User: The target is a gliding motility-associated C-terminal domain-containing protein from Bacteroidota: MPNAFSPNGDGLNDIFRIPPDVAVILQEFAVYDRSGTKIFSTNNPEIGWDGTYKGSPKPLGTYIYILRGIVENKPVQLKETFYLVR

The starting antibody Fv is: VH: QVQLQQSGDDLVKPGASVKLSCKASGYTFTIDFMDWIKQRPGQGLEWIGRIFPEDGGAYYNEIFKGKATLTVDISSSTAYIQLSSLSSEDSAVYFCARNSDTSFYLAYWGQGTSVTVSS VL: DIQMTQSPASLSASVGETVTITCRTSGDIDNELAWYQQKQGKSPQLLVYNADNLADGVPSRFSGSGSVTQYTLKISSLQPEDFGNYYCQHVFQIPATFGGGTKVEIK

The two are predicted to dock like this:
């Protein structure tokens, strides 16, 4: 997973997502803000977070993702920080 | 192994303040929240709030805003809760609890600190 | 705020029985639900996370299930060490509210 993305509409790094070349059977890819609120969730590895919540852009800074699933036939459960920049 | 060691029990006067500590060991502070939970005698658990140690950002249950203040000292791996304007309703056991390395569920709990507000 | 309604408030059961505790939420919590066990005078201990995953070291007689707004903790073949208090909690958003608790007593 990347550790930053820039949802500014320039077509570069506008979506925080699982890299398309990673083979995954996805149980959950979720994003939480720093209060611990789940602001994005998907079980589709092709869908990512665009930096919004309920139609509004989220502030710059640190966010947390959780990834649960099977990668290369092994169970994976990760919790890591990443940065929203613009 | 993860340990959360809480400060000793306190007997305090009404109207006073108290500051309780929760010293963490056996892991490095990262993205793990430190939550605080209140339990009055014979009652259930009440979530007070949580603090994100990396930047000291604290988030509260609305009913504890103005009552509780959460802080951390990263250099000593210690989280604190300060309780102000104490009354008999604040007499309780206070737990600190840390989420797991891979989720936000409270996997590690301190032993609890009992605060008794004298009448 | 998401309200957590836990039932029953107490139950009595014999060793070997199966018991079920229910937690209802006032809104969809996307399976962000945990179950904790608290014995008298002790700190709570995590039993179940993500609604249906057992925490490390938890006996397989414990199981969680449910989705959306209704979740269940089941204790199959109740053992003497299983009596105590049980709490659900959501961690979907703040406040991360607990249920009211269920006291499990041995008959």

Where do they meet?

Reply: At the target's Arg34–Lys38 loop and neighbouring strands, which carry Tyr32, Ile64, Ile66, Gln77 and Lys79. Numbering runs sequentially along each chain. All structures and binding effects here are computed, and none has been tested experimentally.

User: Is heavy F104L with light I94V a gain or a loss?

Reply: A predicted gain, so this becomes the working design. In CDR-H3, Phe104 lies against target Tyr32, Ile64, Ile66 and Lys79, while leucine meets Tyr32 and Gly36. Light 94 touches target Ser35 either way. A smaller hydrophobic residue may fit more easily, though neither edit is isolated.

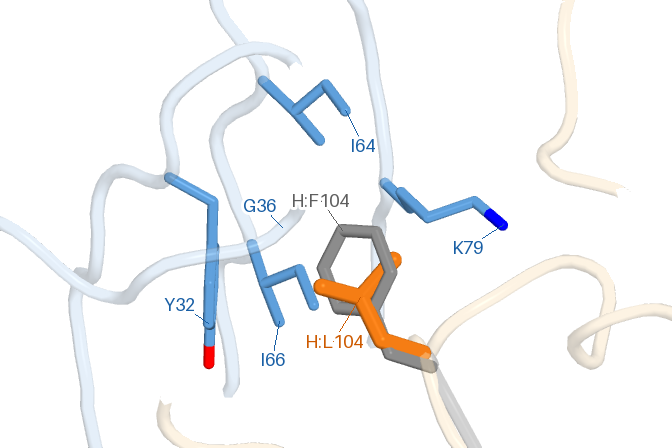
Heavy F104L near target Tyr32, Gly36 and Ile64, with the old side chain gray, the new orange and the target blue. In every panel, a dashed line is a polar contact in that particular model; the discussion ignores those that don't recur across predictions.

User: Do heavy I31K, D32E and S103G hold the target more firmly?

Reply: Yes, more firmly by prediction, and all three carry forward. Heavy Lys31 grazes target Thr81 and Tyr83, where isoleucine has no stable contact, and heavy Glu32 keeps the salt bridge to target Lys79. Heavy 103 loses its backbone hydrogen bond to Lys79, and heavy Thr102 its bonds to target Gln77, so the contacts don't explain the gain.

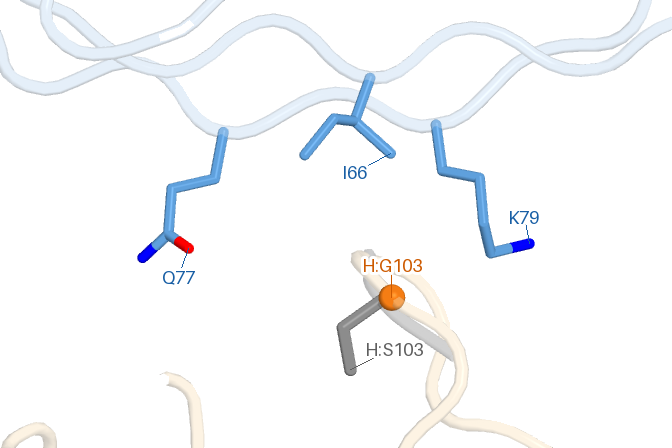
Heavy S103G near target Ile66, Gln77 and Lys79.

User: Heavy R50L with E54N: gain, loss or wash?

Reply: A large predicted loss, with no reliable placement on the target. In the working design's CDR-H2, Arg50 hydrogen-bonds to target Ser35's backbone and Glu54 to target Thr62. Leucine's side chain cannot hydrogen-bond, and asparagine may fall short.

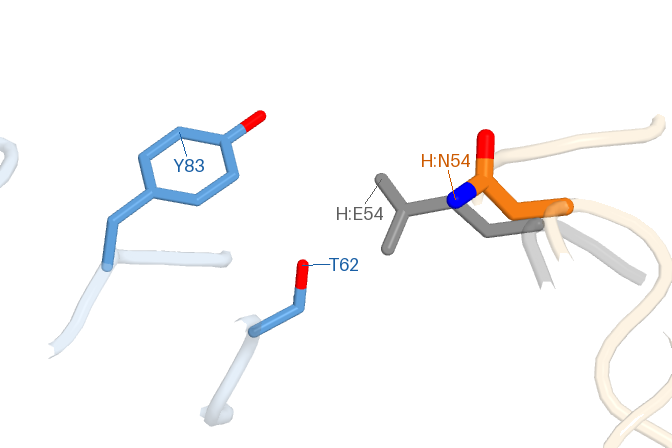
Heavy E54N, overlaid on the working design's pose, near target Thr62 and Tyr83.

User: Should heavy G103Y with light D30S improve the binder?

Reply: No, expect a steep decline, with the pose left uncertain. Tyrosine may crowd the spot where heavy Gly103 brushes target Lys79, and serine cannot replace light Asp30's salt bridge to target Lys38.

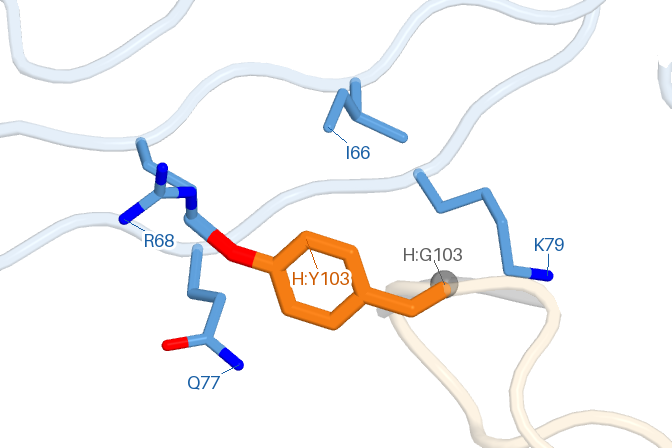
Heavy G103Y near target Ile66, Arg68, Gln77 and Lys79.

User: Characterise heavy D55G and D101Y with light N53D.

Reply: Severely impaired predicted binding, without a dependable pose. Heavy Asp55's salt bridge to target Arg34 is a plausible casualty. Heavy Asp101 only skims target Lys79, and light Asn53 has no lasting contact.

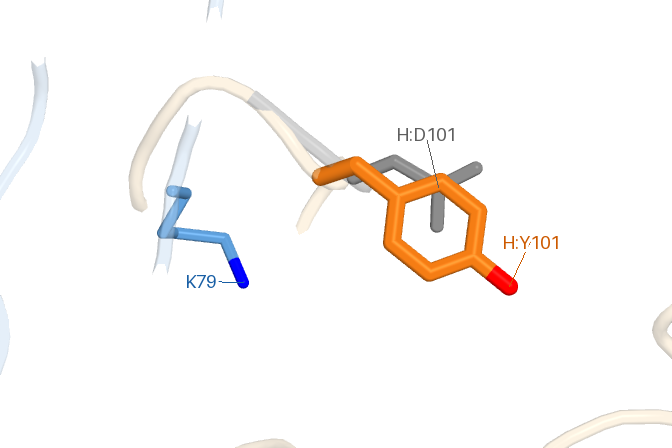
Heavy D101Y, overlaid on the working design's pose, near target Lys79.

User: Are heavy F52L, N99R and T102D together a gain or a loss?

Reply: A large predicted loss, and no trustworthy pose emerges. In the working design, heavy Phe52 rests on target Arg34 and Thr62, and heavy Thr102 on Gln77. Heavy Asn99 sits beside target Lys79, which might repel an arginine.

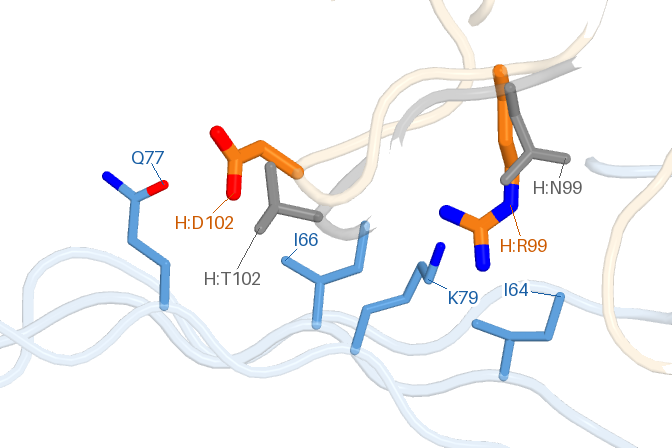
Heavy T102D and N99R near target Ile64, Ile66, Gln77 and Lys79.

User: Does heavy N99S with light Y49L give a firmer hold?

Reply: No, the predicted hold is weaker. Heavy Ser99 turns a faint contact with target Lys79 into a hydrogen bond, and heavy Gly103's backbone adds another. The light framework loses Tyr49's slight touch on target Gln77, which hardly explains the decline.

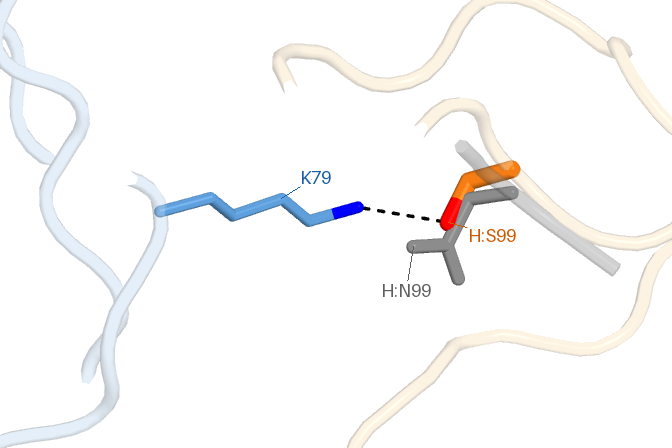
Heavy N99S near target Lys79.

User: Quick check on heavy F33N with D55A: gain, loss or wash?

Reply: A large predicted loss, with no credible docking. The edits remove CDR-H1 Phe33's ring from the target's Arg34–Gly36 stretch and Ile64, and heavy Asp55's charge from Arg34. Weakening both holds on that loop may be too costly.

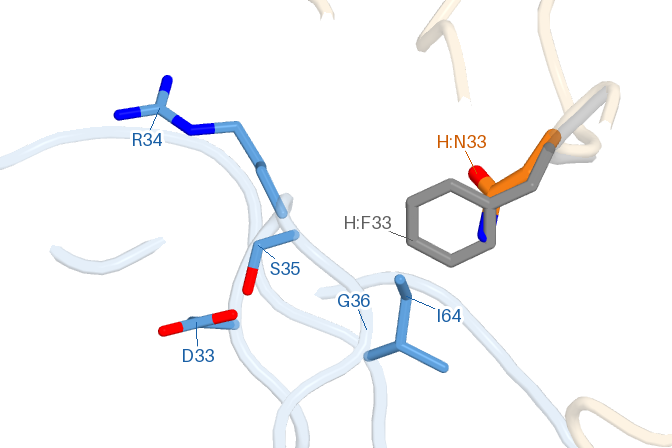
Heavy F33N, overlaid on the working design's pose, near target Arg34, Ser35, Gly36 and Ile64.

User: Would heavy D101W with light V94T be an improvement?

Reply: No, expect a sharp decline. Heavy Trp101 trades aspartate's glancing contact with target Lys79 for packing against Arg68 and Gln77, while light 94 stays on Ser35. Heavy Phe52 and Glu54 both leave target Thr62, suggesting that the binder shifts.

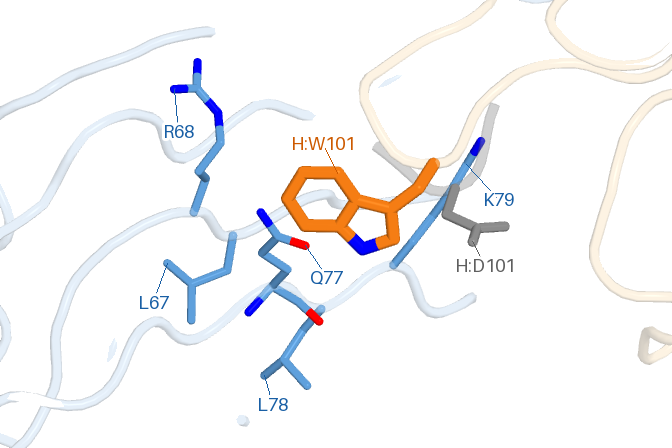
Heavy D101W near target Arg68, Gln77 and Lys79, with the old binder overlaid on the new pose.

User: How does binding fare with heavy F33H and L104M?

Reply: It is predicted to improve, and both edits join the working design. Heavy His33 exchanges phenylalanine's broad packing for a hydrogen bond to target Arg34's backbone, while heavy Met104 keeps leucine's contacts with target Tyr32 and Gly36. Heavy Asn99 and Gly103 gain hydrogen bonds to target Lys79. These polar contacts may account for the improvement.

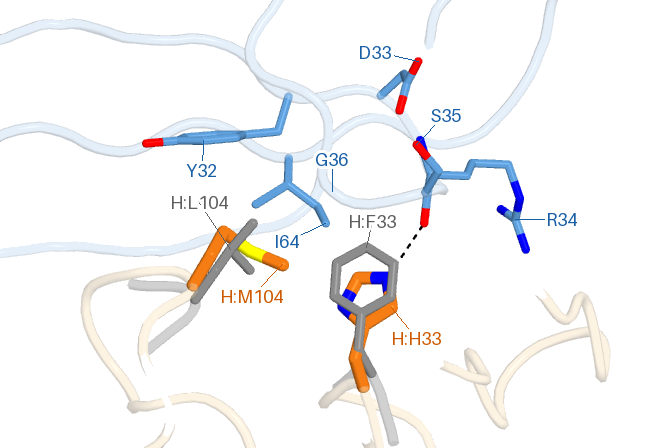
Heavy F33H and L104M near target Tyr32, Arg34, Gly36 and Ile64.

User: Is heavy E54F with G103R a gain or a loss?

Reply: A predicted loss. Heavy Glu54, now salt-bridged to target Arg34, gives way to a ring against Thr62 and Thr81. Heavy Arg103 pairs with target Glu28 but approaches Lys38 and Arg68, which probably repel it. Hydrogen bonds from heavy 99, 100 and 103 to target Lys79 disappear, though heavy 101 gains one.

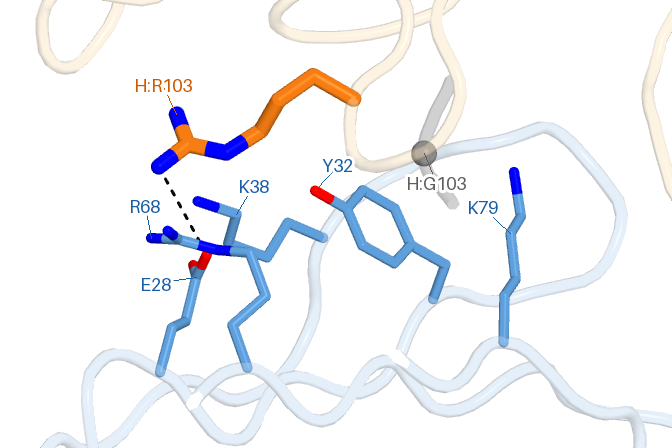
Heavy G103R near target Glu28, Lys38, Arg68 and Lys79.

User: Do heavy R50S and M104L with light Y49T tighten binding?

Reply: No, predicted binding is far weaker. Heavy Ser50 loses arginine's bond to target Ser35's backbone, and light Thr49 no longer brushes target Gln77. Heavy Leu104 keeps methionine's contacts and features in earlier working designs, so losing Arg50 seems the likelier cause.

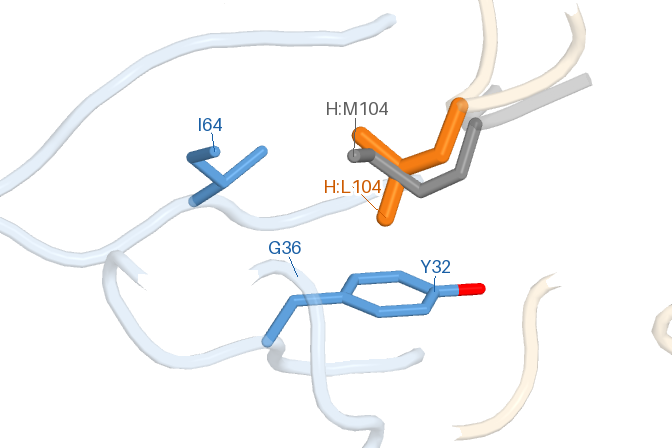
Heavy M104L near target Tyr32, Gly36 and Ile64.

User: Heavy H33F, E54G and M104F: gain, loss or wash?

Reply: A large predicted loss. The restored phenylalanines add packing, including against target Ile64, but heavy 33's hydrogen bond and heavy 54's salt bridge to target Arg34 both vanish. Extra hydrophobic contact apparently fails to compensate.

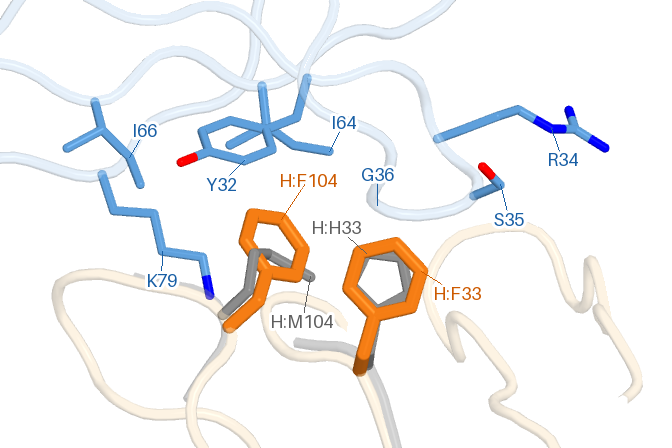
Heavy M104F and H33F near target Tyr32, Arg34, Ile64 and Lys79.

User: Should we expect improvement from heavy F52N and G103N with light F92Y?

Reply: No, expect a large decline. Heavy Asn52 only grazes target Arg34, where phenylalanine packs, and heavy Asn103 loses glycine's backbone bond to target Lys79. Light 92 keeps its packing and backbone bond with target Lys38, so the heavy edits look more responsible.

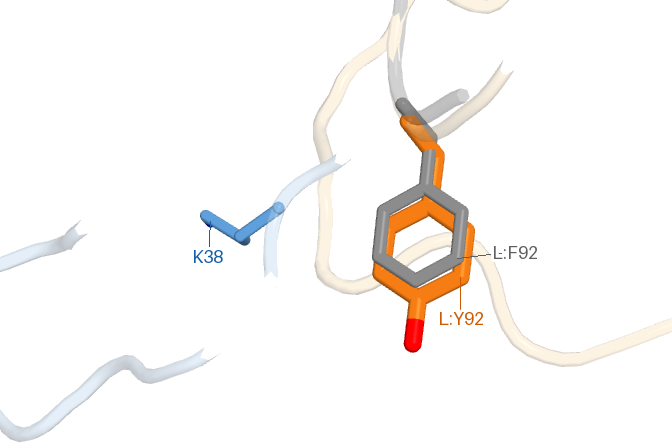
Light F92Y near target Lys38.

User: Characterise heavy Y59F with light D30R.

Reply: Impaired binding is predicted. Heavy 59 still rests on target Arg34 and Ser35. Light Arg30 forfeits aspartate's salt bridge to target Lys38 and hydrogen bond to Ser41, plausibly because Lys38 repels it. Several CDR-H3 bonds to target Lys79 also go.

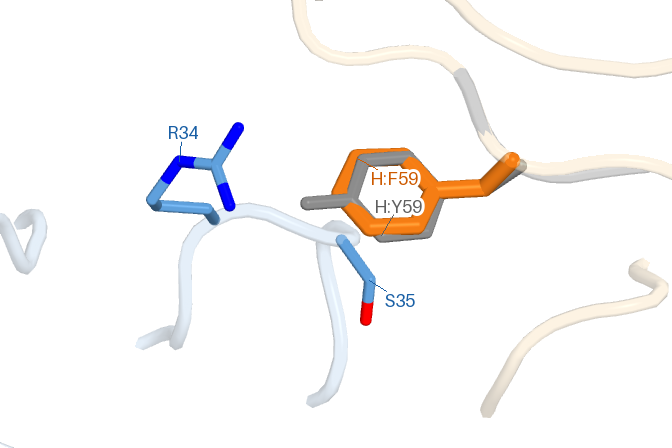
Heavy Y59F near target Arg34 and Ser35.

User: Is heavy D101E with light E32D a gain or a loss?

Reply: Seemingly neither; a predicted wash, so the working design stands. Heavy 101 still skims target Lys79. Light Asp32 packs less than glutamate but retains the hydrogen bond to target Tyr32 and salt bridge to Lys38. Charge may matter more than length here.

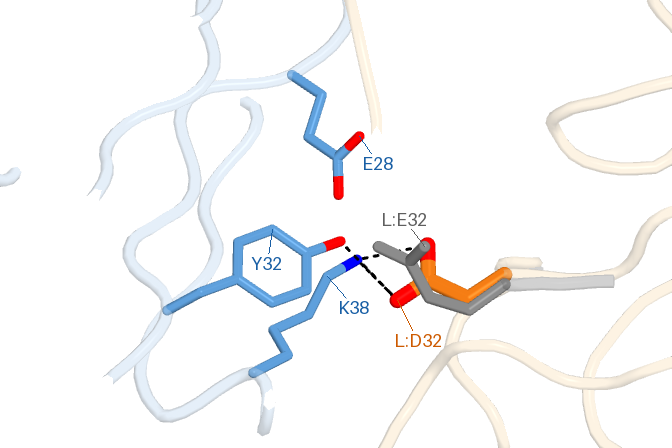
Light E32D near target Glu28, Tyr32 and Lys38.

User: Do heavy D55Y and D101N strengthen the hold?

Reply: No, it is predicted to weaken greatly. Heavy Tyr55 hydrogen-bonds to target Thr62 and still touches Arg34, but the salt bridge is gone. Heavy Asn101 remains at the edge of target Lys79, while heavy Asn99 loses its bond there. Removing two acids near basic target residues is the likely cost.

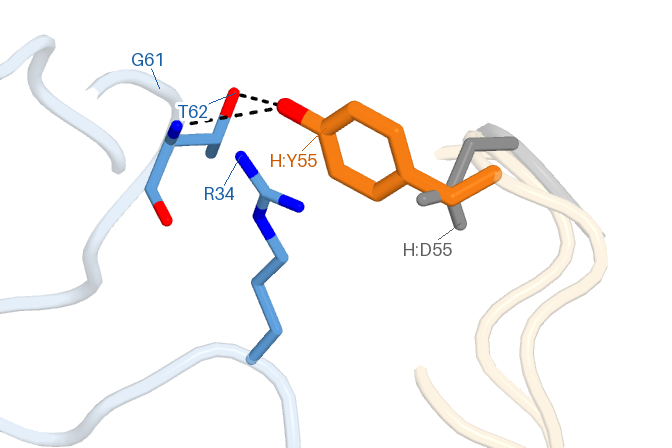
Heavy D55Y near target Arg34, Gly61 and Thr62.

User: Which design comes out best?

Reply: The one with heavy I31K, D32E, F33H, S103G and F104M plus light I94V. It is predicted to bind far better than the start, with moderate confidence in its interface: VH: QVQLQQSGDDLVKPGASVKLSCKASGYTFTKEHMDWIKQRPGQGLEWIGRIFPEDGGAYYNEIFKGKATLTVDISSSTAYIQLSSLSSEDSAVYFCARNSDTGMYLAYWGQGTSVTVSS VL: DIQMTQSPASLSASVGETVTITCRTSGDIDNELAWYQQKQGKSPQLLVYNADNLADGVPSRFSGSGSVTQYTLKISSLQPEDFGNYYCQHVFQVPATFGGGTKVEIK

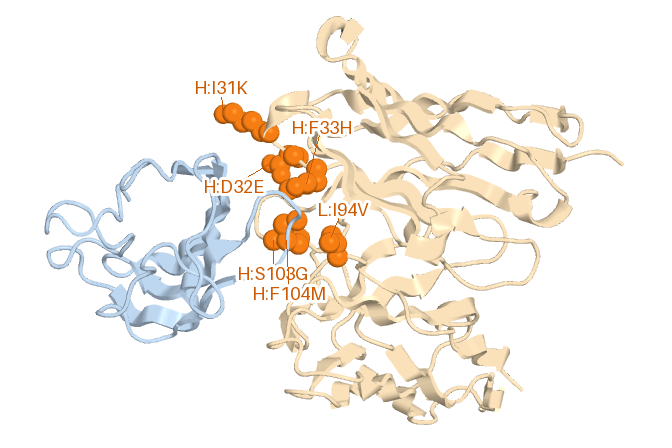
The final complex, with the target pale blue, the binder pale orange and changed side chains as orange spheres.

User: What does this target want from a binder?

Reply: The predictions favor acids facing its positive charges: heavy Glu54 and Asp55 at Arg34, heavy Glu32 at Lys79, and light Asp30 and an acidic light 32 at Lys38. They favor hydrogen bonds from heavy His33 and Arg50 to the target loop's backbone, with aromatic rings at heavy 52 and 59 against Arg34 and at light 92 against Lys38. In CDR-H3, they favor Asn99 and the backbones of Ser100 and Gly103 bonding to target Lys79, an acid at 101, and a flexible hydrophobic residue such as methionine at 104, against target Tyr32.

Because edits come in groups, each preference is an inference. Still, the predictions argue against removing those acids or heavy Arg50, placing bulky residues at heavy 101 or 103, and trading salt bridges for extra packing.